The binder covered a surface of a Bacillus replication protein made largely of loops, with aromatic and aliphatic side chains set among polar and charged ones.

Target sequence: MEKETEEADILTEEVLMKHFGATEGFSRVSNSLVRLYTLLPGFNSDVVGLYAYMRSWRNTSNEDLLYTVWHSREYLQLQSGLGRKAFNTRLSVLVTYGLVETKKSPIVANKDYFIVHDPLERAEFLATYRQYVDEFLNKAAEIEARNKTDRERRYEKQRQRLYDDIRISHEAKKVPSVQKEHSDNDGLSIMDYL

Starting binder, a 91-residue minibinder: MSEKYKKYFEMYLEVLKENFGEEVAEKVKEIVEKLDKGEEKLSPEEVTYLIGAMIEVAVIYSEHPEKKQFMSREELKELFRELLEKIKKNQ

Modelled complex:
Amino acid sequence: MEKETEEADILTEEVLMKHFGATEGFSRVSNSLVRLYTLLPGFNSDVVGLYAYMRSWRNTSNEDLLYTVWHSREYLQLQSGLGRKAFNTRLSVLVTYGLVETKKSPIVANKDYFIVHDPLERAEFLATYRQYVDEFLNKAAEIEARNKTDRERRYEKQRQRLYDDIRISHEAKKVPSVQKEHSDNDGLSIMDYL
Amino acid sequence: MSEKYKKYFEMYLEVLKENFGEEVAEKVKEIVEKLDKGEEKLSPEEVTYLIGAMIEVAVIYSEHPEKKQFMSREELKELFRELLEKIKKNQ
């Protein structure tokens, strides 16, 4: 009956540990998420960050409720650092690409909980989203081709200057000149909320 | 353990009542009584309700650590370990 604190200081170590936990740990981010999913329309770094944040709350201790997140939508938004519209938009992207599902709480009326799935690995991602991988590869090839053309154009200019210098030197006496360079964690159990 | 379990469960029913209302507390009590009898397997809906209630309580403690609660976190963790073990054995 006396576990309660009537005049609790909200900046206590107890409060800090409850909201933030021990920040010395690490949350792992799948390479698939940061290297493949970012090719999908709407899937930017904020979406990656929101996924990582929601995954950090993911329940892993009970087979019936594996991968669930039960924090309120408002709390998730607050701690995610996103505004309401940005949060809803990024969450919608996670739902669209199957990384998050929304479910109704049977306990609290008009409240959702979420299921946070693992990202698809490379083989399955390619099987599912091949079009976007192909679009990226085509753009990457175009960029490389343009960069190569620019290097070739600069090389031809330098070569032309060299020929010009040799021709002028052939017609007249030449003084030497100076040259330069550069160069060049897996989630949480119910107990972890406590 | 059985005496301590019963004490903590009574306290837990008060936590449920205060945070989610009498109807939730009564439903959890009904399902846990069925679980404690051990005569039948809980339905998937009943298991989801029990575990959902435990998680919703844990979420309240996480989101509102300044709120006065009838149980300490340690007491709640002990009770939840027992309940989860009983659910696992029932299934």

The binder's third helix lay across target Leu65, Trp70, His71 and the Ser105–Lys111 loop, while its fourth reached target Glu14, Lys18 and the C-terminal tail. All structures and effects on binding described here were computed from models, not measured. Each candidate was built on, and compared with, the best design so far, called the incumbent.

## Candidate 1

Ile51Glu + Lys68Gln was predicted to weaken binding greatly. Binder Ile51 had rested against target Asn62 and Leu65, whereas binder Lys68 had no stable contact. The candidate could not be placed reliably, perhaps because the new carboxylate would sit near target Asp64.

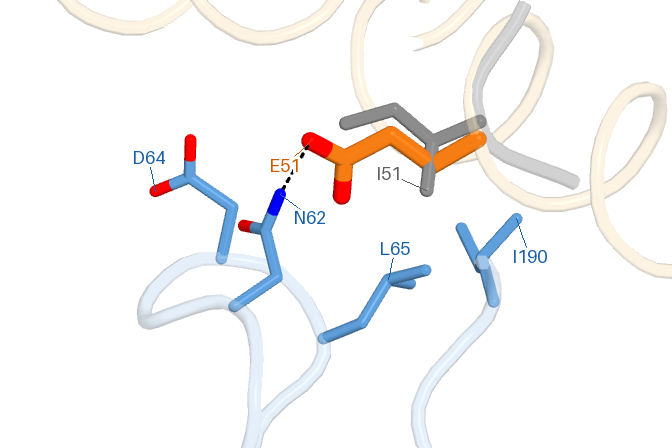
Ile51Glu is shown with target Asn62, Asp64 and Leu65, the old side chain in gray, the new in orange and target residues in blue. The close-ups each come from a single predicted structure, whose polar contacts are dashed; some don't hold up in repeat predictions, and the text doesn't count them.

## Candidate 2

Glu63Lys + Ser72Ala ranked worse. Binder Glu63 had hydrogen-bonded to target His71 and Ser72, including the latter's backbone, while binder Ser72 had no lasting partner. No dependable complex emerged, plausibly because lysine cannot replace a hydrogen-bond acceptor.

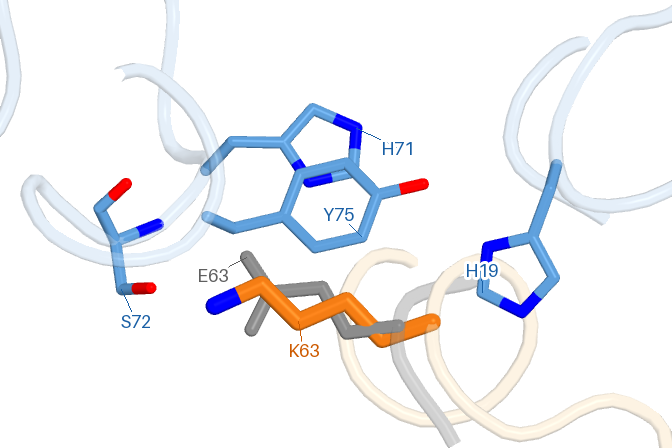
Glu63Lys is overlaid on the incumbent's pose near target His71, Ser72 and Tyr75.

## Candidate 3

The calculation strongly disfavored Ala53Thr + Glu56Pro. Binder Ala53 had touched target Ile107, and binder Glu56 had formed a salt bridge with target Lys111 and a hydrogen bond with Ser105. Proline offers neither and tends to break helices, which may explain why the binding mode became uncertain.

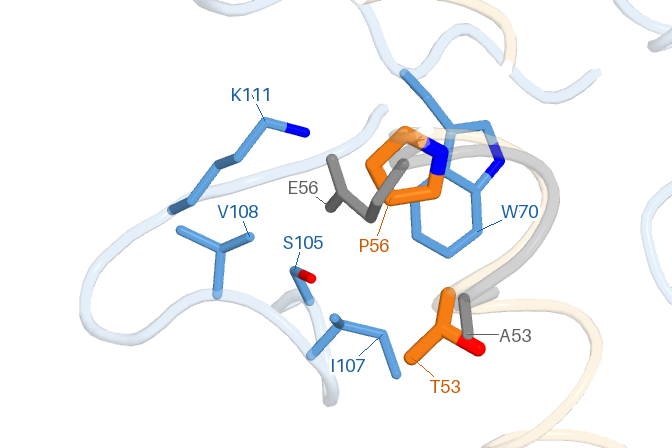
Glu56Pro + Ala53Thr is overlaid on the incumbent's pose near target Ser105, Ile107 and Lys111.

## Candidate 4

Gly52Trp + Ile55Glu + Pro65Gly came out far behind in the prediction. Binder Gly52 had grazed target Leu65, Trp70 and Ile107, binder Ile55 had leaned on Trp70 and Ile190, and binder Pro65 had met His19. Added bulk and charge in a nonpolar patch could each account for the lack of a credible pose.

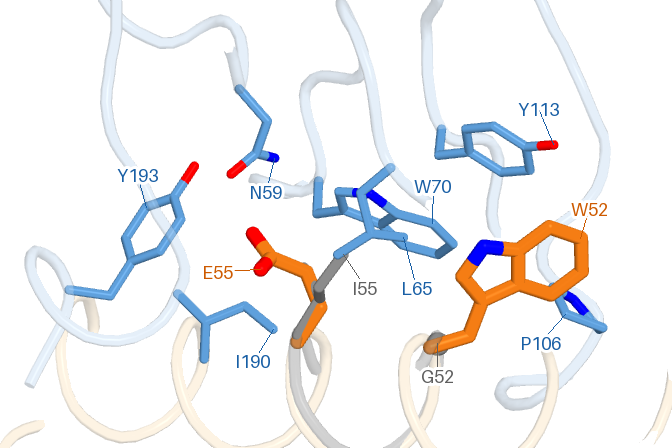
Ile55Glu + Gly52Trp is shown with target Leu65, Trp70 and Ile190.

## Candidate 5

Val47Thr + Ile51Asn + Glu85Lys was predicted to strengthen binding and became the incumbent. Binder Asn51 kept isoleucine's contact with target Leu65 and added hydrogen bonds to Asn62 and Asp64. Binder Thr47, like valine, only brushed Asp64, and position 85 still had no stable partner. An amide that can donate to aspartate seemed the likeliest source of the gain, although it was not tested alone.

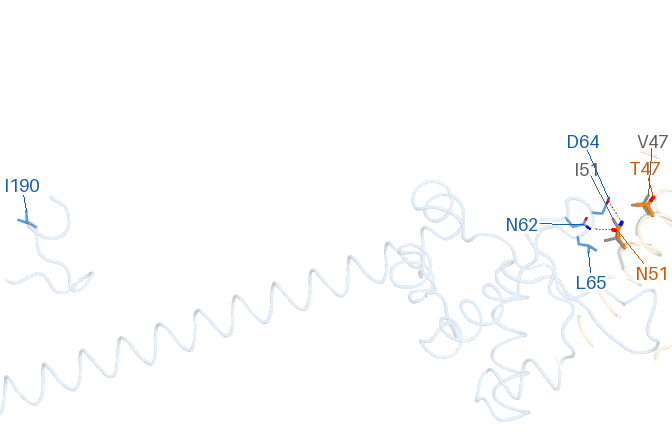
Ile51Asn + Val47Thr is shown with target Asn62, Asp64 and Leu65.

## Candidate 6

Thr47Asp + Tyr49Asn + Gln91Glu ranked far worse. In the incumbent, binder Thr47 lay near target Asp64, binder Gln91 hydrogen-bonded to it, and binder Tyr49 covered Pro106 and Ile107. The candidate's placement was unreliable, possibly because Asp64 repelled the new acids.

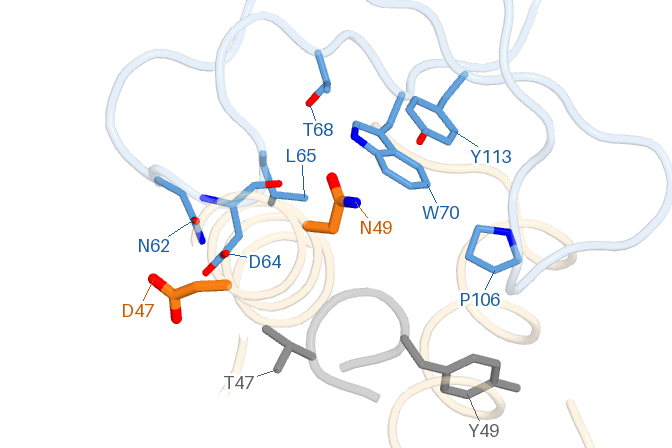
Tyr49Asn + Thr47Asp is overlaid on the incumbent's pose near target Asp64 and Pro106.

## Candidate 7

Phe20Trp + Tyr49Ser + Val59Thr left predicted binding about the same, and the incumbent stayed. Binder Trp20 kept target Val108 but lost Ile107, binder Ser49 only skimmed Pro106 and Ile107, and binder Thr59 kept His71 but lost Trp70. New contact between binder Thr48 and Pro106 may have partly compensated.

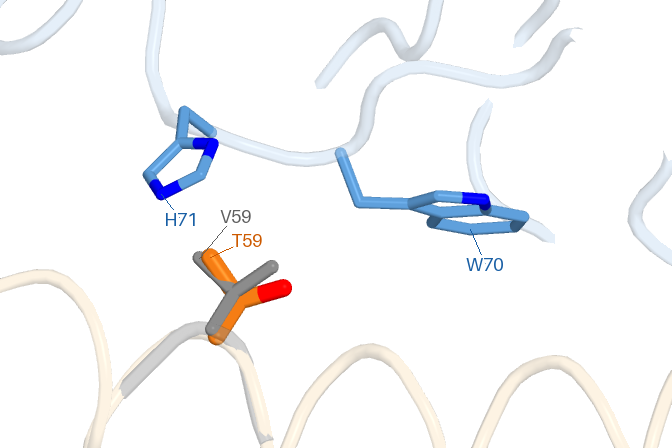
Val59Thr is shown with target Trp70 and His71.

## Candidate 8

Phe20Leu + Glu63Thr + Arg73Ser was predicted to bind much worse, and no trustworthy complex was obtained. Binder Phe20 had contacted target Ile107 and Val108, and binder Arg73 had paired with Glu14 while close to Lys18. Threonine was probably too short to preserve binder Glu63's hydrogen bonds to target Ser72, though any of these mutations could have contributed.

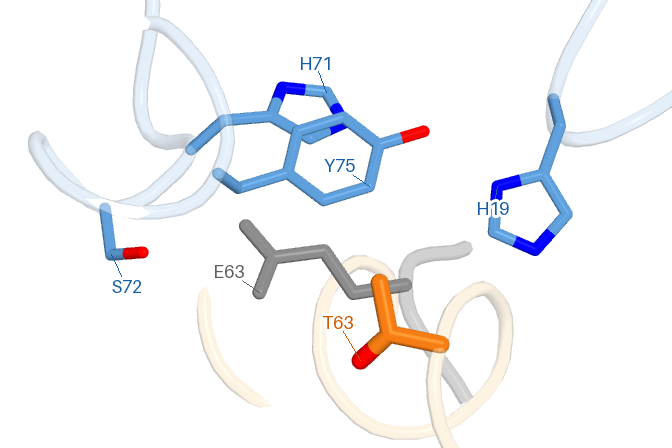
Glu63Thr is shown with target His71, Ser72 and Tyr75.

## Candidate 9

Tyr12Phe + Lys86Leu came out behind in the prediction. Neither binder position held a stable target contact before or after. The binder nevertheless shifted, separating its Asn51 from target Asp64 and its Glu63 from His71. The contacts did not reveal why it moved.

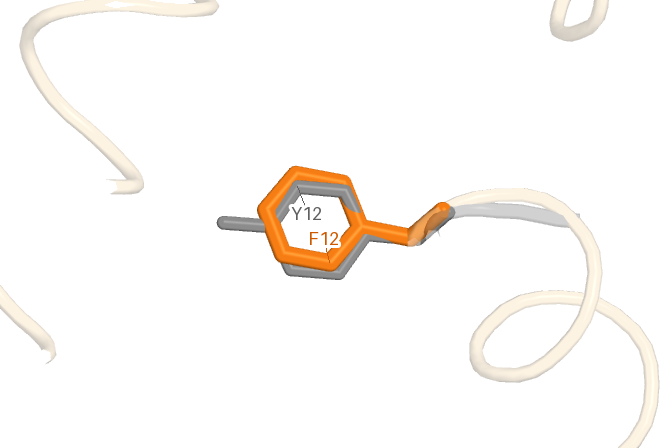
Tyr12Phe is shown with the old binder laid onto the new pose and no target residue near enough to draw.

## Candidate 10

Phe20Asp + Tyr49Phe + Arg73Gln was heavily disfavored by the calculation. Aspartate replaced the binder ring that had met target Ile107 and Val108, and glutamine could not retain the salt bridge to Glu14. Charge against the hydrophobic loop seemed a likelier cause of the unresolved pose than the hydroxyl lost from binder position 49.

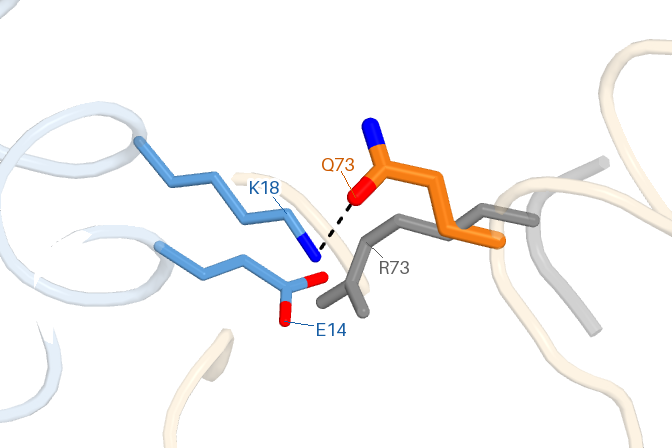
Arg73Gln is shown with target Glu14 and Lys18.

## Candidate 11

Tyr12Phe + Arg73Glu ranked better and replaced the incumbent. Binder Arg73 had bridged to target Glu14 at the price of lying near the positive Lys18. Glu73 instead formed a salt bridge with Lys18, and binder Lys77 was no longer close to that like charge. Since binder Phe12 had no stable target contact, the charge reversal was the more plausible cause.

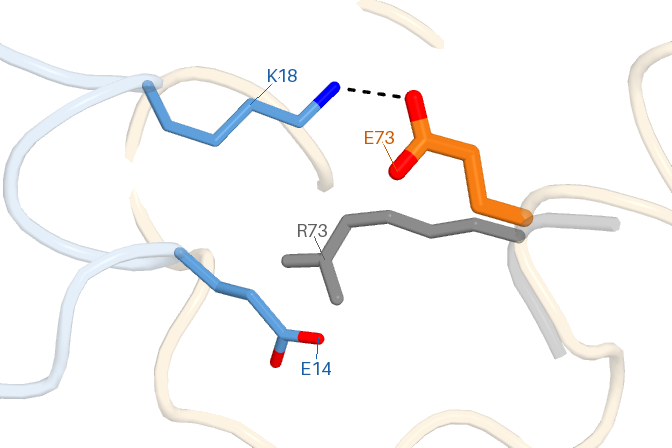
Arg73Glu is shown with target Glu14 and Lys18.

## Candidate 12

Tyr49Trp + Val59Lys + Ile87Tyr was predicted to weaken binding sharply. Binder Trp49 retained target Pro106 and Ile107, and binder Tyr87 reached Leu66. Binder Lys59, however, gave up valine's contacts with Trp70 and His71 and lay near target Lys111. That repulsion may have driven the accompanying shift, in which binder Asn51 lost its hydrogen bonds.

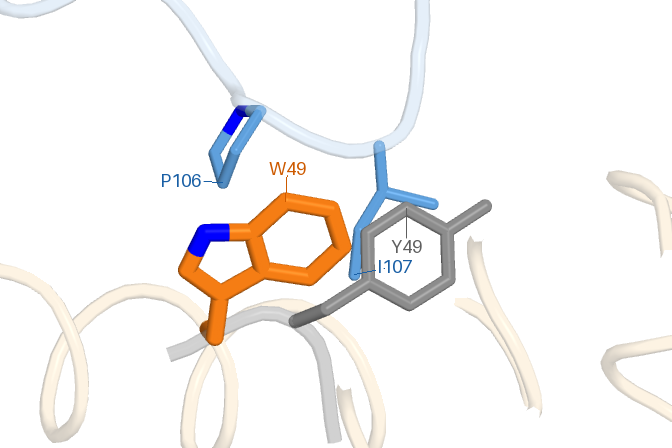
Tyr49Trp is shown with target Pro106 and Ile107.

## Candidate 13

Gly52Glu + Val59Met + Glu63Arg fell far behind in the prediction, with no convincing binding mode. Binder Gly52 and Val59 had both bordered target Trp70, where longer side chains may not have fitted. Arginine, like lysine earlier, could not accept hydrogen bonds as binder Glu63 had at target Ser72.

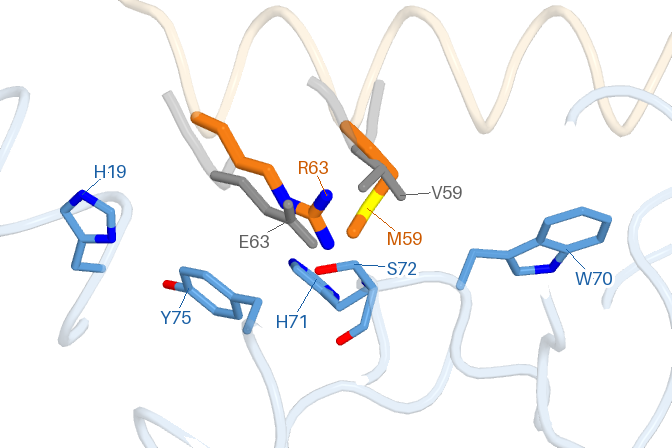
Glu63Arg + Val59Met is overlaid on the incumbent's pose near target Trp70, His71 and Ser72.

## Candidate 14

Tyr49Phe + Asn51Met ranked much worse. Binder Phe49 kept target Ile107 but lost Pro106, while binder Met51 lacked the hydrogen bonds to Asn62 and Asp64. The binder shifted, and its Ile55 and Glu56 came off target Trp70. As position 49 had tolerated serine, loss of the amide was the likelier cause.

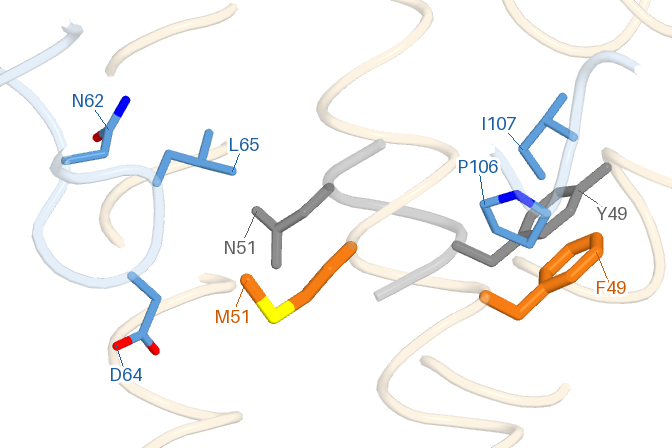
Asn51Met + Tyr49Phe is shown with target Asn62, Asp64, Pro106 and Ile107.

## Candidate 15

Thr48Tyr + Lys68Asn ranked about level with the incumbent, which was retained. Where binder Thr48 had grazed target Pro106, tyrosine nestled against Leu65, Trp70 and Tyr113 and hydrogen-bonded to Tyr113. Binder position 68 still lacked a stable partner. Why the added contacts brought no predicted gain was unclear.

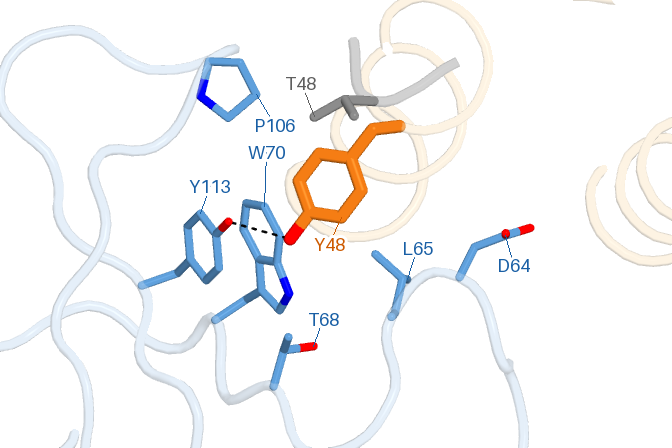
Thr48Tyr is shown with target Leu65, Trp70, Pro106 and Tyr113.

## Final design and the target's preferences

Candidate 11 was the best overall, carrying Tyr12Phe + Val47Thr + Ile51Asn + Arg73Glu + Glu85Lys. It was predicted to bind far better than the starting design, through a confidently modelled interface.

Final sequence: MSEKYKKYFEMFLEVLKENFGEEVAEKVKEIVEKLDKGEEKLSPEETTYLNGAMIEVAVIYSEHPEKKQFMSEEELKELFRELLKKIKKNQ

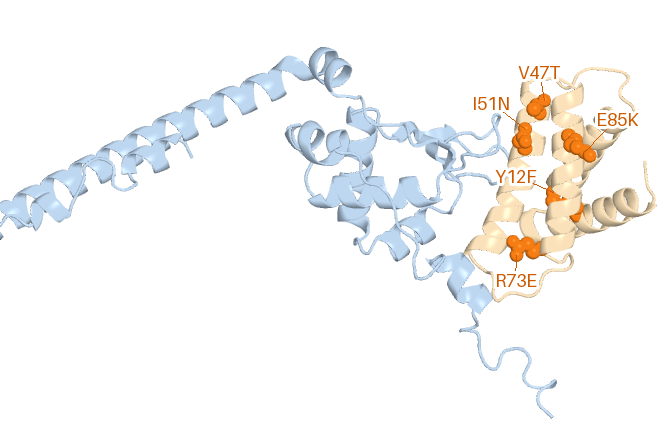
The final complex is shown with the target in pale blue, the binder in pale orange and side chains that differ from the start as orange spheres.

Mutations always came in groups, so preferences at single positions remained inferences. The predictions favored a nonpolar center, with binder Ile55 and Val59 against target Trp70, glycine at binder position 52, and binder Phe20, Tyr49 and Ala53 on the Pro106–Val108 stretch. Around it they favored matched polar groups: binder Asn51 for target Asn62 and Asp64, Glu56 for target Ser105 and Lys111, Glu63 for target Ser72, and Glu73 for target Lys18.

The calculation disfavored candidates that put acids near target Asp64 or its hydrophobic neighbors, positive charge at binder positions 59 or 63, bulk at 52, or proline within the third helix. Extra contact from binder position 48 brought no predicted benefit, and the gains coincided with better-matched hydrogen bonds and charges at the rim.